# Designing a minibinder against ribosome-binding factor A

Our target is ribosome-binding factor A from the Parcubacteria group.

Target sequence: MRKIKKGKLEEIIHRLAAEFARDTASDTSLLTITRVELSPTGKEAKIYFTTMPENRENAALKFLIRKIPEFRKYVRVKSRIGVVPRIDFTIDYGERNRQRLDELSKKE

Starting minibinder: HKLLKKFYKEEMKEFKSKLKYNIKSYKELMEKIKNGEGTEDIKEQAIALYRAIEDLLKYMPEFEKLYKEKLKQ

The predicted pose of the binder on its target:
């Protein structure tokens, strides 16, 4: 019996989160899962996302937080993971802003 | 660095607005819990919102640090 490595578990959760968001957010703007970060023990997963347009991120956050129990059930059903990590959704502030700062610093 | 400064100021203003809105939402959920209206879902939402506030407060100084580093370049 083989343990699931932390990196593989992140990939599984990322894929399932992207599928879940696509399947359940039929009336929501474009919601993109950008990365998943597991805690060192693997018992907690932080799932980062962005929205298009950007001003919809708070509405998306509230939607995703409300859907955490359903998403955990989705992960349990769609994967062979015996123990589903605690899920925490958050807006991905860092990636977009880092890229924009880099672009603007080059223009001047 | 005019464009860089403008972007930073606008984004920090947005972060402060997000922080204010999230804190208001958190307080509303905590009031429901205090008044006996706290379902398990409401309590979970409050916990998640509190963590979102903490993450935003942690990120804002990191964004300022990155901005200052780019100003030196």

Every structure and binding effect here is predicted by computer, not measured.

## Step 1: Positions 4 and 21

We begin by changing the binder's leucine 4 to serine and tyrosine 21 to leucine. Leu4 rests against the target's Leu101, and Tyr21 hydrogen-bonds to its Lys62.

The variant ranks lower, so we keep the starting design. No reliable pose emerges. Serine offers little to a hydrophobic partner and leucine's side chain cannot hydrogen-bond, so either mutation could be responsible.

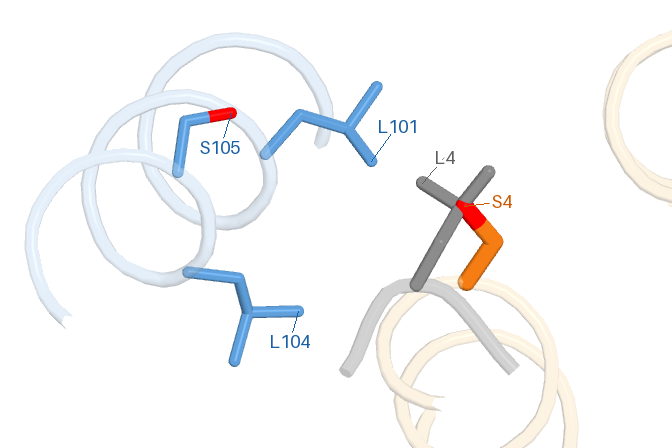
Leucine 4 to serine near the target's Leu101, Leu104 and Ser105, with the old side chain gray, the new one orange and target residues blue. Only one of the repeated predictions is pictured each time, with dashes for its possible hydrogen bonds; the text counts only contacts that most of the models share.

## Step 2: Positions 22 and 49

Next we take asparagine 22 to glutamine and leucine 49 to methionine. Asn22 only grazes the target's Asn58, and Leu49 has no lasting contact.

This is a far better predicted binder, and it becomes our working design. Gln22 hydrogen-bonds to the target's Asn58 and Tyr93 and lies against Leu61, while Met49 reaches Ile65. Elsewhere, the binder's Glu28 gains a salt bridge to Lys62. Both new side chains are longer, so extra reach plausibly helps, though we cannot divide the credit.

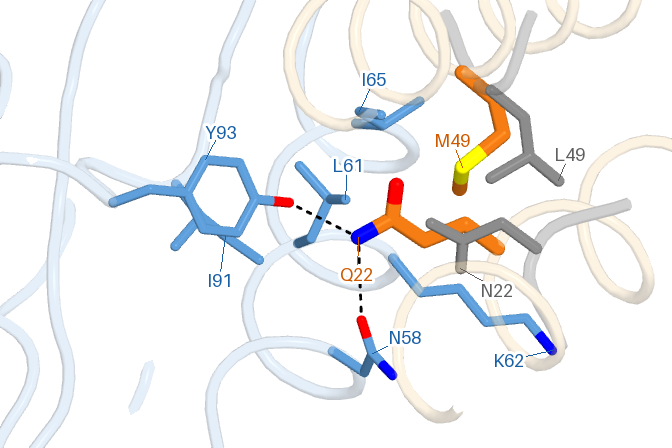
Asparagine 22 to glutamine and leucine 49 to methionine, with the target's Asn58, Leu61, Ile65 and Tyr93.

## Step 3: Positions 44 and 56

Now consider glutamate 44 to tyrosine and leucine 56 to phenylalanine. The original residues touch the target's Ile68 and Tyr93, respectively.

The modelled interface deteriorates sharply. Both contacts survive and Tyr44 adds the target's Pro69, but the binder's Lys18 stops packing against Glu57 and Ile91. Perhaps the rings shift the fit; the contacts alone hardly explain so large a drop.

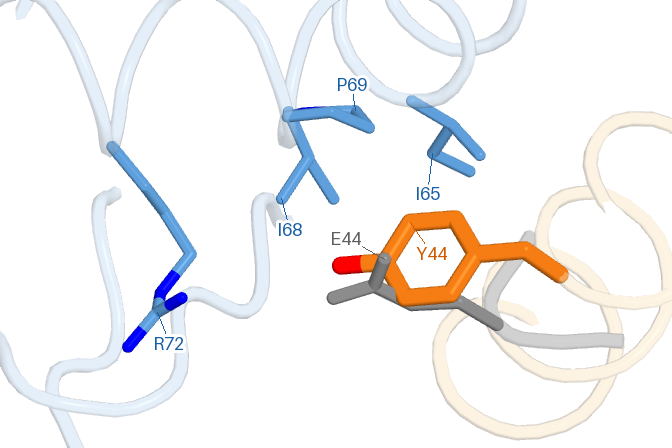
Glutamate 44 to tyrosine, with the target's Ile65, Ile68, Pro69 and Arg72.

## Step 4: Positions 4 and 55

Here we change leucine 4 to histidine and aspartate 55 to glutamine. Leu4 contacts the target's Leu101, while Asp55 forms a salt bridge with Lys46 and a hydrogen bond with Thr90.

By the model, this variant is much less likely to bind, and its placement is uncertain. A more polar residue at position 4 is again a suspect, but the two mutations are confounded.

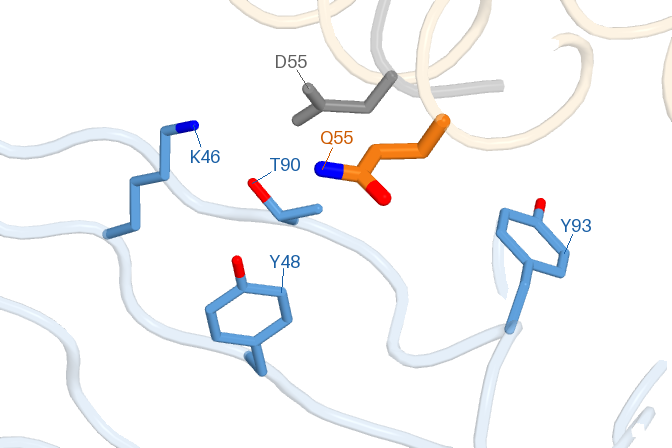
Aspartate 55 to glutamine, with the target's Lys46, Tyr48, Thr90 and Tyr93.

## Step 5: Positions 7 and 73

We try phenylalanine 7 to asparagine and glutamine 73 to tryptophan. Phe7 lies across the target's Arg100, Leu101 and Leu104; Gln73, at the binder's tip, just brushes Ser105.

The design ranks far lower, with no dependable pose. A small amide cannot cover the leucines as an aromatic ring does, which makes Asn7 the likelier cause, though Trp73 is not ruled out.

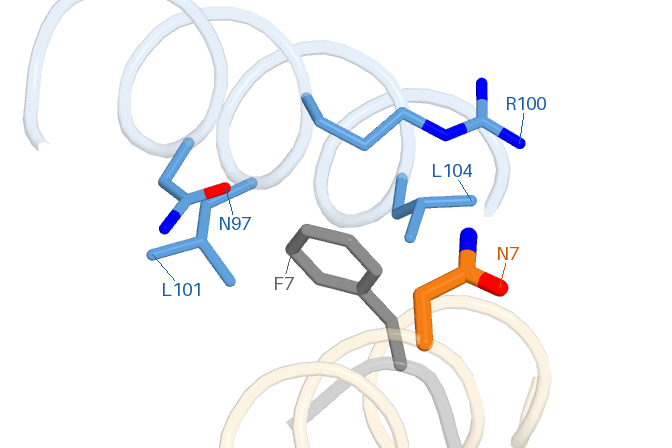
Phenylalanine 7 to asparagine, laid onto the earlier design's pose beside the target's Arg100, Leu101 and Leu104.

## Step 6: Positions 41 and 56

What about aspartate 41 to alanine and leucine 56 to alanine? Asp41 touches the target's Pro69, and Leu56 touches Tyr93.

We get a poorer predicted binder. Ala41 lets go of Pro69, while Ala56 still meets Tyr93. The binder's Lys18 loses several contacts, and gains elsewhere apparently fail to compensate. Leucine may be the best-fitting size tried at 56, although neither replacement comes alone.

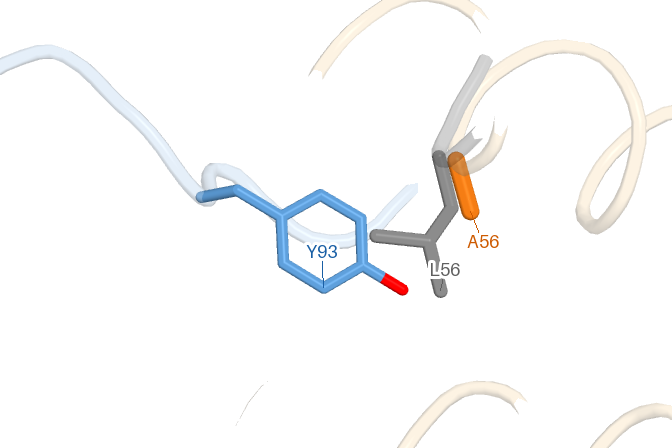
Leucine 56 to alanine beside the target's Tyr93.

## Step 7: Positions 21 and 67

We turn to tyrosine 21 to glutamine and tyrosine 67 to isoleucine. Tyr21 now leans on the target's Asn58, and Tyr67 skims Leu101.

The ranking is essentially unchanged, so the working design stands. Gln21 keeps the Asn58 contact and adds a hydrogen bond, while Ile67 stays peripheral. Gains and losses elsewhere may cancel, but neither tyrosine looks essential.

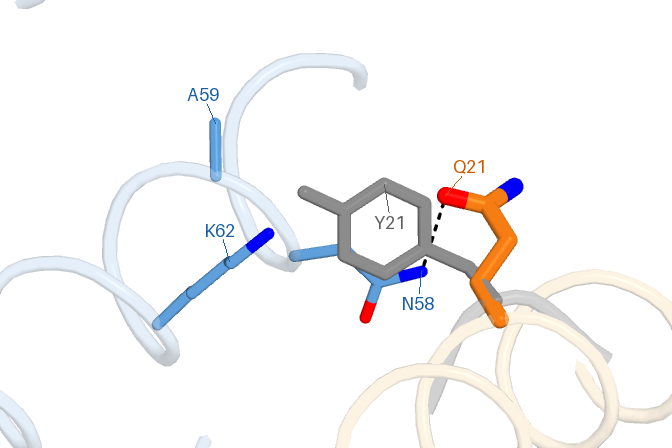
Tyrosine 21 to glutamine, with the target's Asn58, Ala59 and Lys62.

## Step 8: Positions 3 and 18

Next come leucine 3 to glutamate and lysine 18 to serine. Leu3 contacts the target's Leu104, and a backbone hydrogen bond links it to Glu108. Lys18 forms a salt bridge with Glu57 and also touches Asn58, Ile91 and Tyr93.

The variant ranks higher, and we carry both mutations forward. Glu3 scarcely reaches Leu104, and Ser18 simply hydrogen-bonds to Asn58. Notice that contacts are lost, so they do not explain the gain. Possibly a compact serine fits more comfortably than a long lysine.

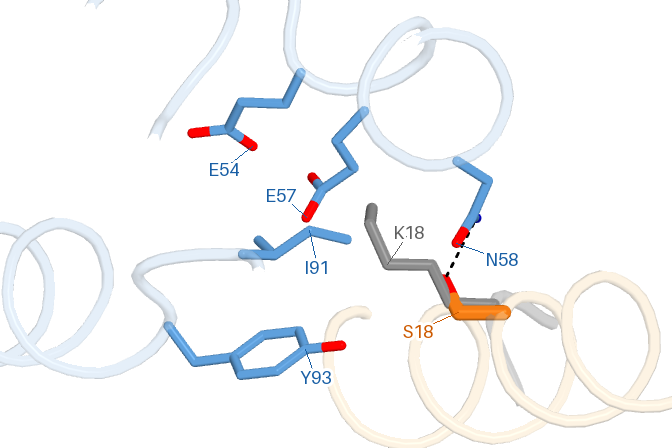
Lysine 18 to serine, with the target's Glu57, Asn58, Ile91 and Tyr93.

## Step 9: Positions 11 and 32

Now we reverse two charges: glutamate 11 to arginine and lysine 32 to glutamate. Glu11 grazes the target's Arg96 and Asn97, and Lys32 has no regular partner.

The modelled interface improves, giving us a new working design. Arg11 forms a salt bridge with the target's Glu54 and a hydrogen bond with Asn97. Glu32 pairs with Arg66, which the binder's Leu29 now touches too. Matching the local charges probably helps, at one site or both.

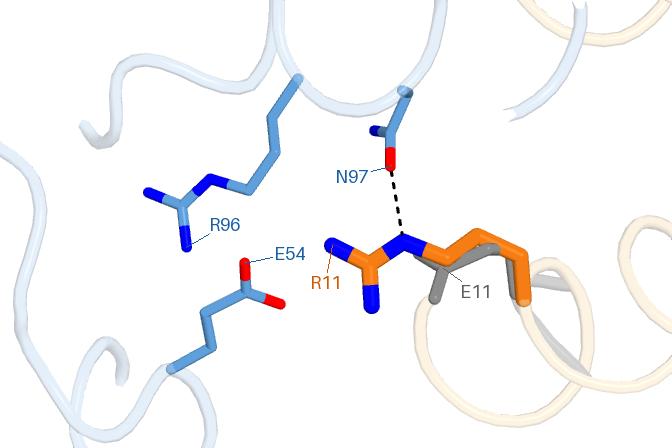
Glutamate 11 to arginine, with the target's Glu54, Arg96 and Asn97.

## Step 10: Positions 48 and 52

In the binder's second helix, we change alanine 48 to proline and alanine 52 to methionine. These alanines sit against the target's Ile65 and Leu61, respectively.

The result is a much poorer predicted binder. Pro48 additionally touches the target's Ile68 and Asp88, and Met52 reaches Thr90 and Ile91, but the binder's Met49 loses Leu61 and its Leu29 loses Arg66. Proline may distort the helix, and methionine may crowd a tight space.

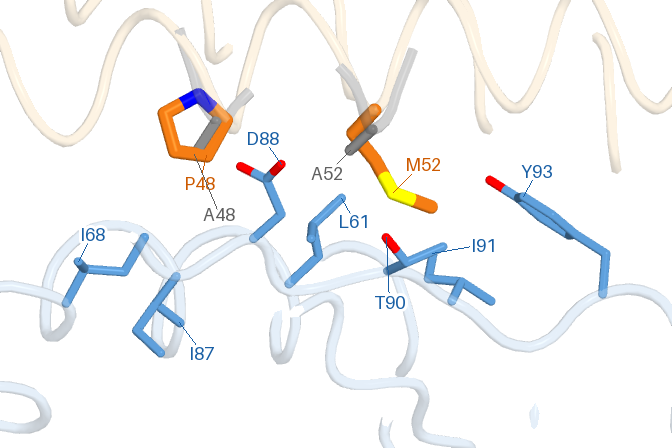
Alanine 48 to proline and alanine 52 to methionine, with the target's Leu61, Ile68, Asp88, Thr90 and Ile91.

## Step 11: Positions 22 and 55

Take glutamine 22 to histidine and aspartate 55 to serine. Gln22 hydrogen-bonds to the target's Asn58 and Tyr93 and touches Leu61; Asp55 engages Lys46 and Thr90.

This pair ranks much lower. His22 keeps Asn58 and Leu61 but loses the bond to Tyr93, and Ser55 hardly reaches either former partner. From this step alone, we cannot tell which loss matters.

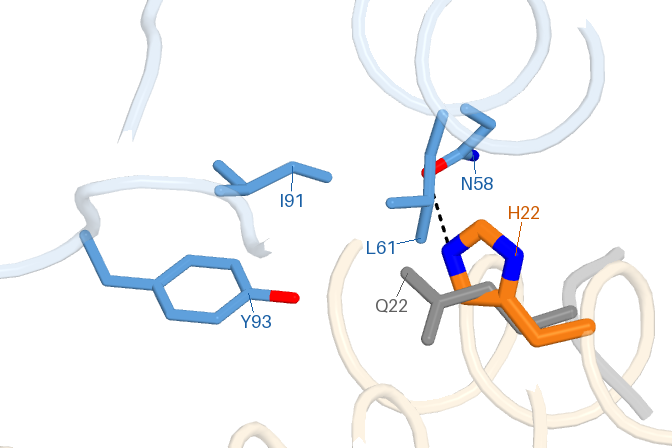
Glutamine 22 to histidine, with the target's Asn58, Leu61 and Tyr93.

## Step 12: Positions 21 and 55

We repeat aspartate 55 to serine, this time with tyrosine 21 to phenylalanine. Asp55 has the same partners, and Tyr21 rests on the target's Asn58 and Ala59.

By the model, binding is about as likely as before, and we keep the working design. Phe21 touches the target's Asn58 and Lys62, while Ser55 again gives up the salt bridge. Unless Phe21 compensates, that bridge is dispensable, which points to His22 as the problem in step 11.

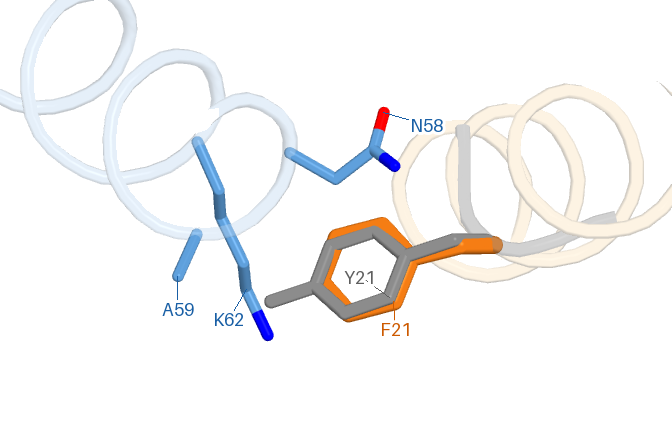
Tyrosine 21 to phenylalanine, with the target's Asn58, Ala59 and Lys62.

## Step 13: Positions 47 and 55

Here the mutations are isoleucine 47 to glycine and aspartate 55 to glutamate. Ile47 has no consistent target contact, whereas Asp55 pairs with the target's Lys46 and Thr90.

The ranking holds level, and neither is adopted. Gly47 also makes no steady contact, and Glu55 keeps the salt bridge without the Thr90 bond. Position 55 appears tolerant, adding to our suspicion of His4 in step 4.

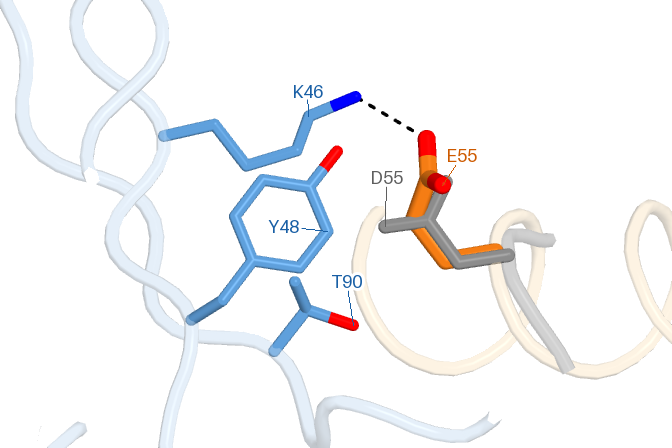
Aspartate 55 to glutamate, with the target's Lys46, Tyr48 and Thr90.

## Step 14: Positions 4 and 28

Now we try leucine 4 to glutamate and glutamate 28 to aspartate. Leu4 nestles against the target's Leu101 and Leu104, and Glu28 forms a salt bridge with Lys62.

The variant is far less likely to bind, by the model, and has no convincing pose. Every polar replacement of Leu4 has come with that same uncertainty, suggesting a need for hydrophobic contact, although each had a companion mutation.

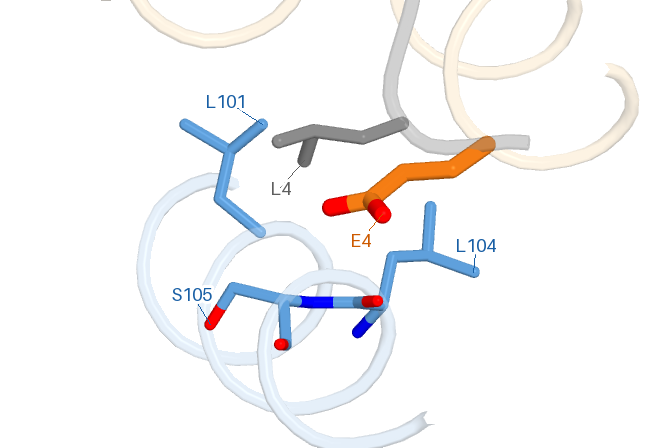
Leucine 4 to glutamate, laid onto the earlier design's pose near the target's Leu101, Leu104 and Ser105.

## Step 15: Positions 49 and 51

Consider methionine 49 to glutamine and arginine 51 to lysine. Met49 touches the target's Leu61 and Ile65. Arg51 forms salt bridges with the target's Glu44 and Asp88, close to the like-charged Arg86.

We get a comparable predicted binder and leave the working design alone. Gln49 still reaches Ile65, perhaps because it resembles methionine in shape. Lys51 lies against Arg86 and Asp88 without either salt bridge, so those bridges seem optional.

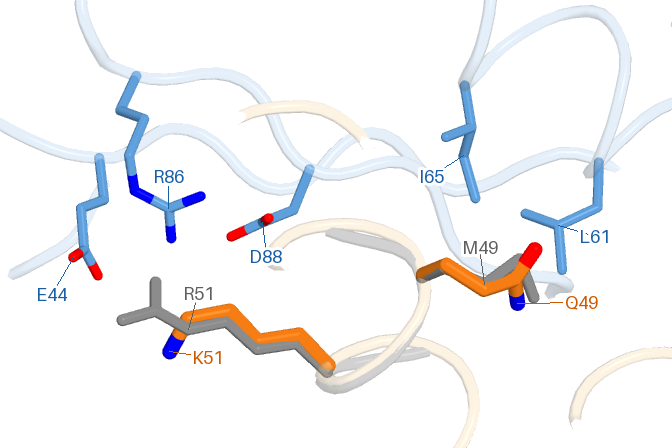
Methionine 49 to glutamine and arginine 51 to lysine, with the target's Glu44, Leu61, Ile65, Arg86 and Asp88.

## Step 16: Positions 22 and 48

We change glutamine 22 to leucine and alanine 48 to glutamate. Gln22 links the target's Asn58, Tyr93 and Leu61, while Ala48 meets Ile65.

The modelled interface deteriorates badly. Leu22 merely touches Asn58, with both hydrogen bonds gone. Glu48 presses against the target's Ile65, Ile68 and the like-charged Asp88, and the binder's Met49 and Ala52 lose Leu61. Lost bonding, crowding and repulsion could all contribute.

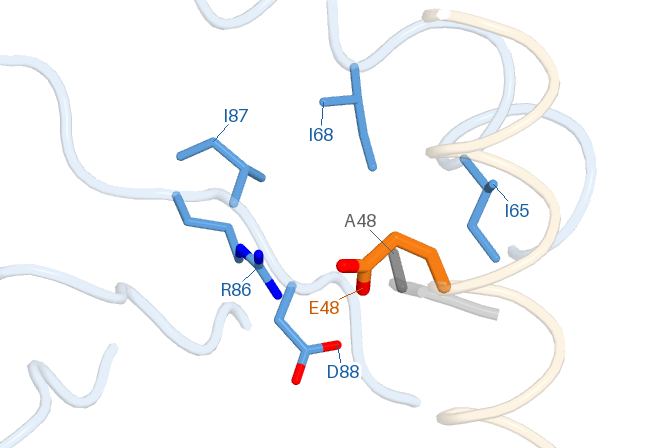
Alanine 48 to glutamate, with the target's Ile65, Ile68, Arg86 and Asp88.

## Step 17: Positions 28 and 29

Next are glutamate 28 to serine and leucine 29 to isoleucine. Glu28 pairs with the target's Lys62, and Leu29 leans on Arg66.

The variant ranks about the same and is not kept. Ile29 preserves the Arg66 contact, while Ser28 only skims Lys62. That salt bridge seems expendable, making Glu4 the likelier cause in step 14.

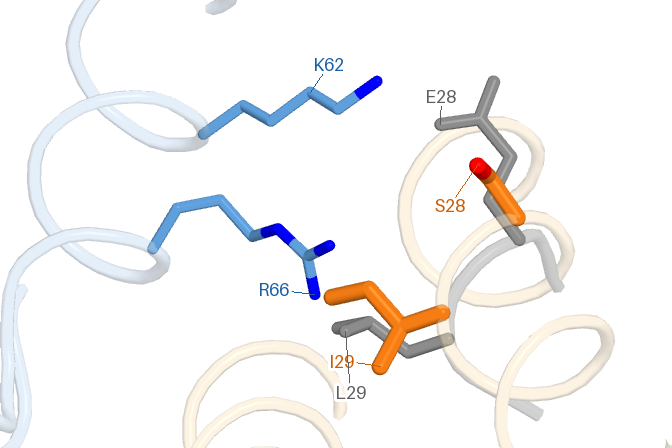
Glutamate 28 to serine and leucine 29 to isoleucine, with the target's Lys62 and Arg66.

## Step 18: Positions 49 and 63

We try methionine 49 to arginine and phenylalanine 63 to alanine. Met49 contacts the target's Leu61 and Ile65, and Phe63 covers Asn97 and Leu101.

This is a far poorer predicted binder, with no trustworthy pose. Arginine may be unwelcome beside hydrophobic residues and the target's Lys62, while alanine removes a ring from Leu101. Either could explain the result.

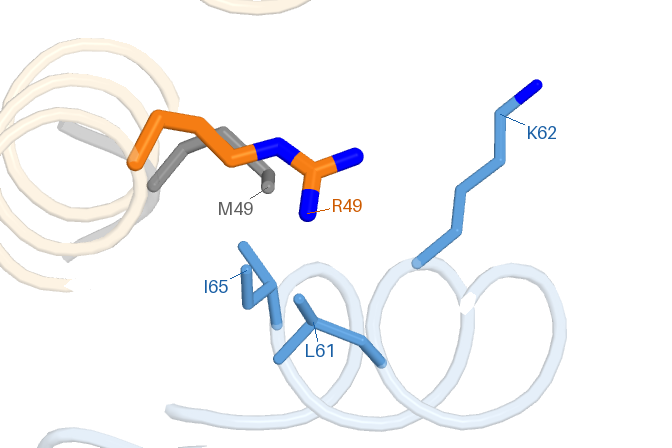
Methionine 49 to arginine, with the target's Leu61, Lys62 and Ile65.

## What the target wants

The best design comes from step 9. It ranks far above the start, has a confidently predicted interface, and carries Glu3, Arg11, Ser18, Gln22, Glu32 and Met49.

Final sequence: HKELKKFYKERMKEFKSSLKYQIKSYKELMEEIKNGEGTEDIKEQAIAMYRAIEDLLKYMPEFEKLYKEKLKQ

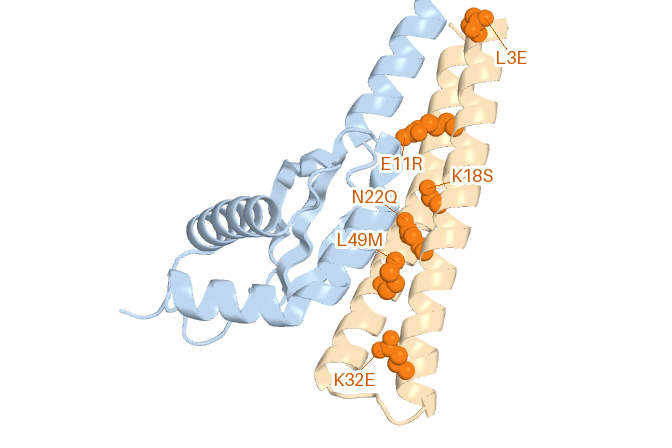
The final complex, with the target pale blue, the binder pale orange and side chains that differ from the start as orange spheres.

Remembering that mutations always came in pairs, we can say the predictions favor hydrophobic cover for the target's Leu101 and Leu104, supplied by the binder's Leu4, Phe7 and Phe63. They favor Gln22 bridging the target's Asn58 and Tyr93, with a compact Ser18 nearby and Leu56 against Tyr93. Facing the target's Leu61 and Ile65, they favor alanines at 48 and 52 and a flexible, uncharged side chain at 49.

Complementary charges are favored with the binder's Arg11 opposite Glu54 and its Glu32 opposite Arg66, whereas the salt bridges from positions 28, 51 and 55 appear negotiable. The predictions argue against polar residues at 4 and 7, shrinking Phe63, giving up the paired hydrogen bonds of Gln22, and putting proline, bulk or charge in the close-packed patch formed by 48, 49 and 52.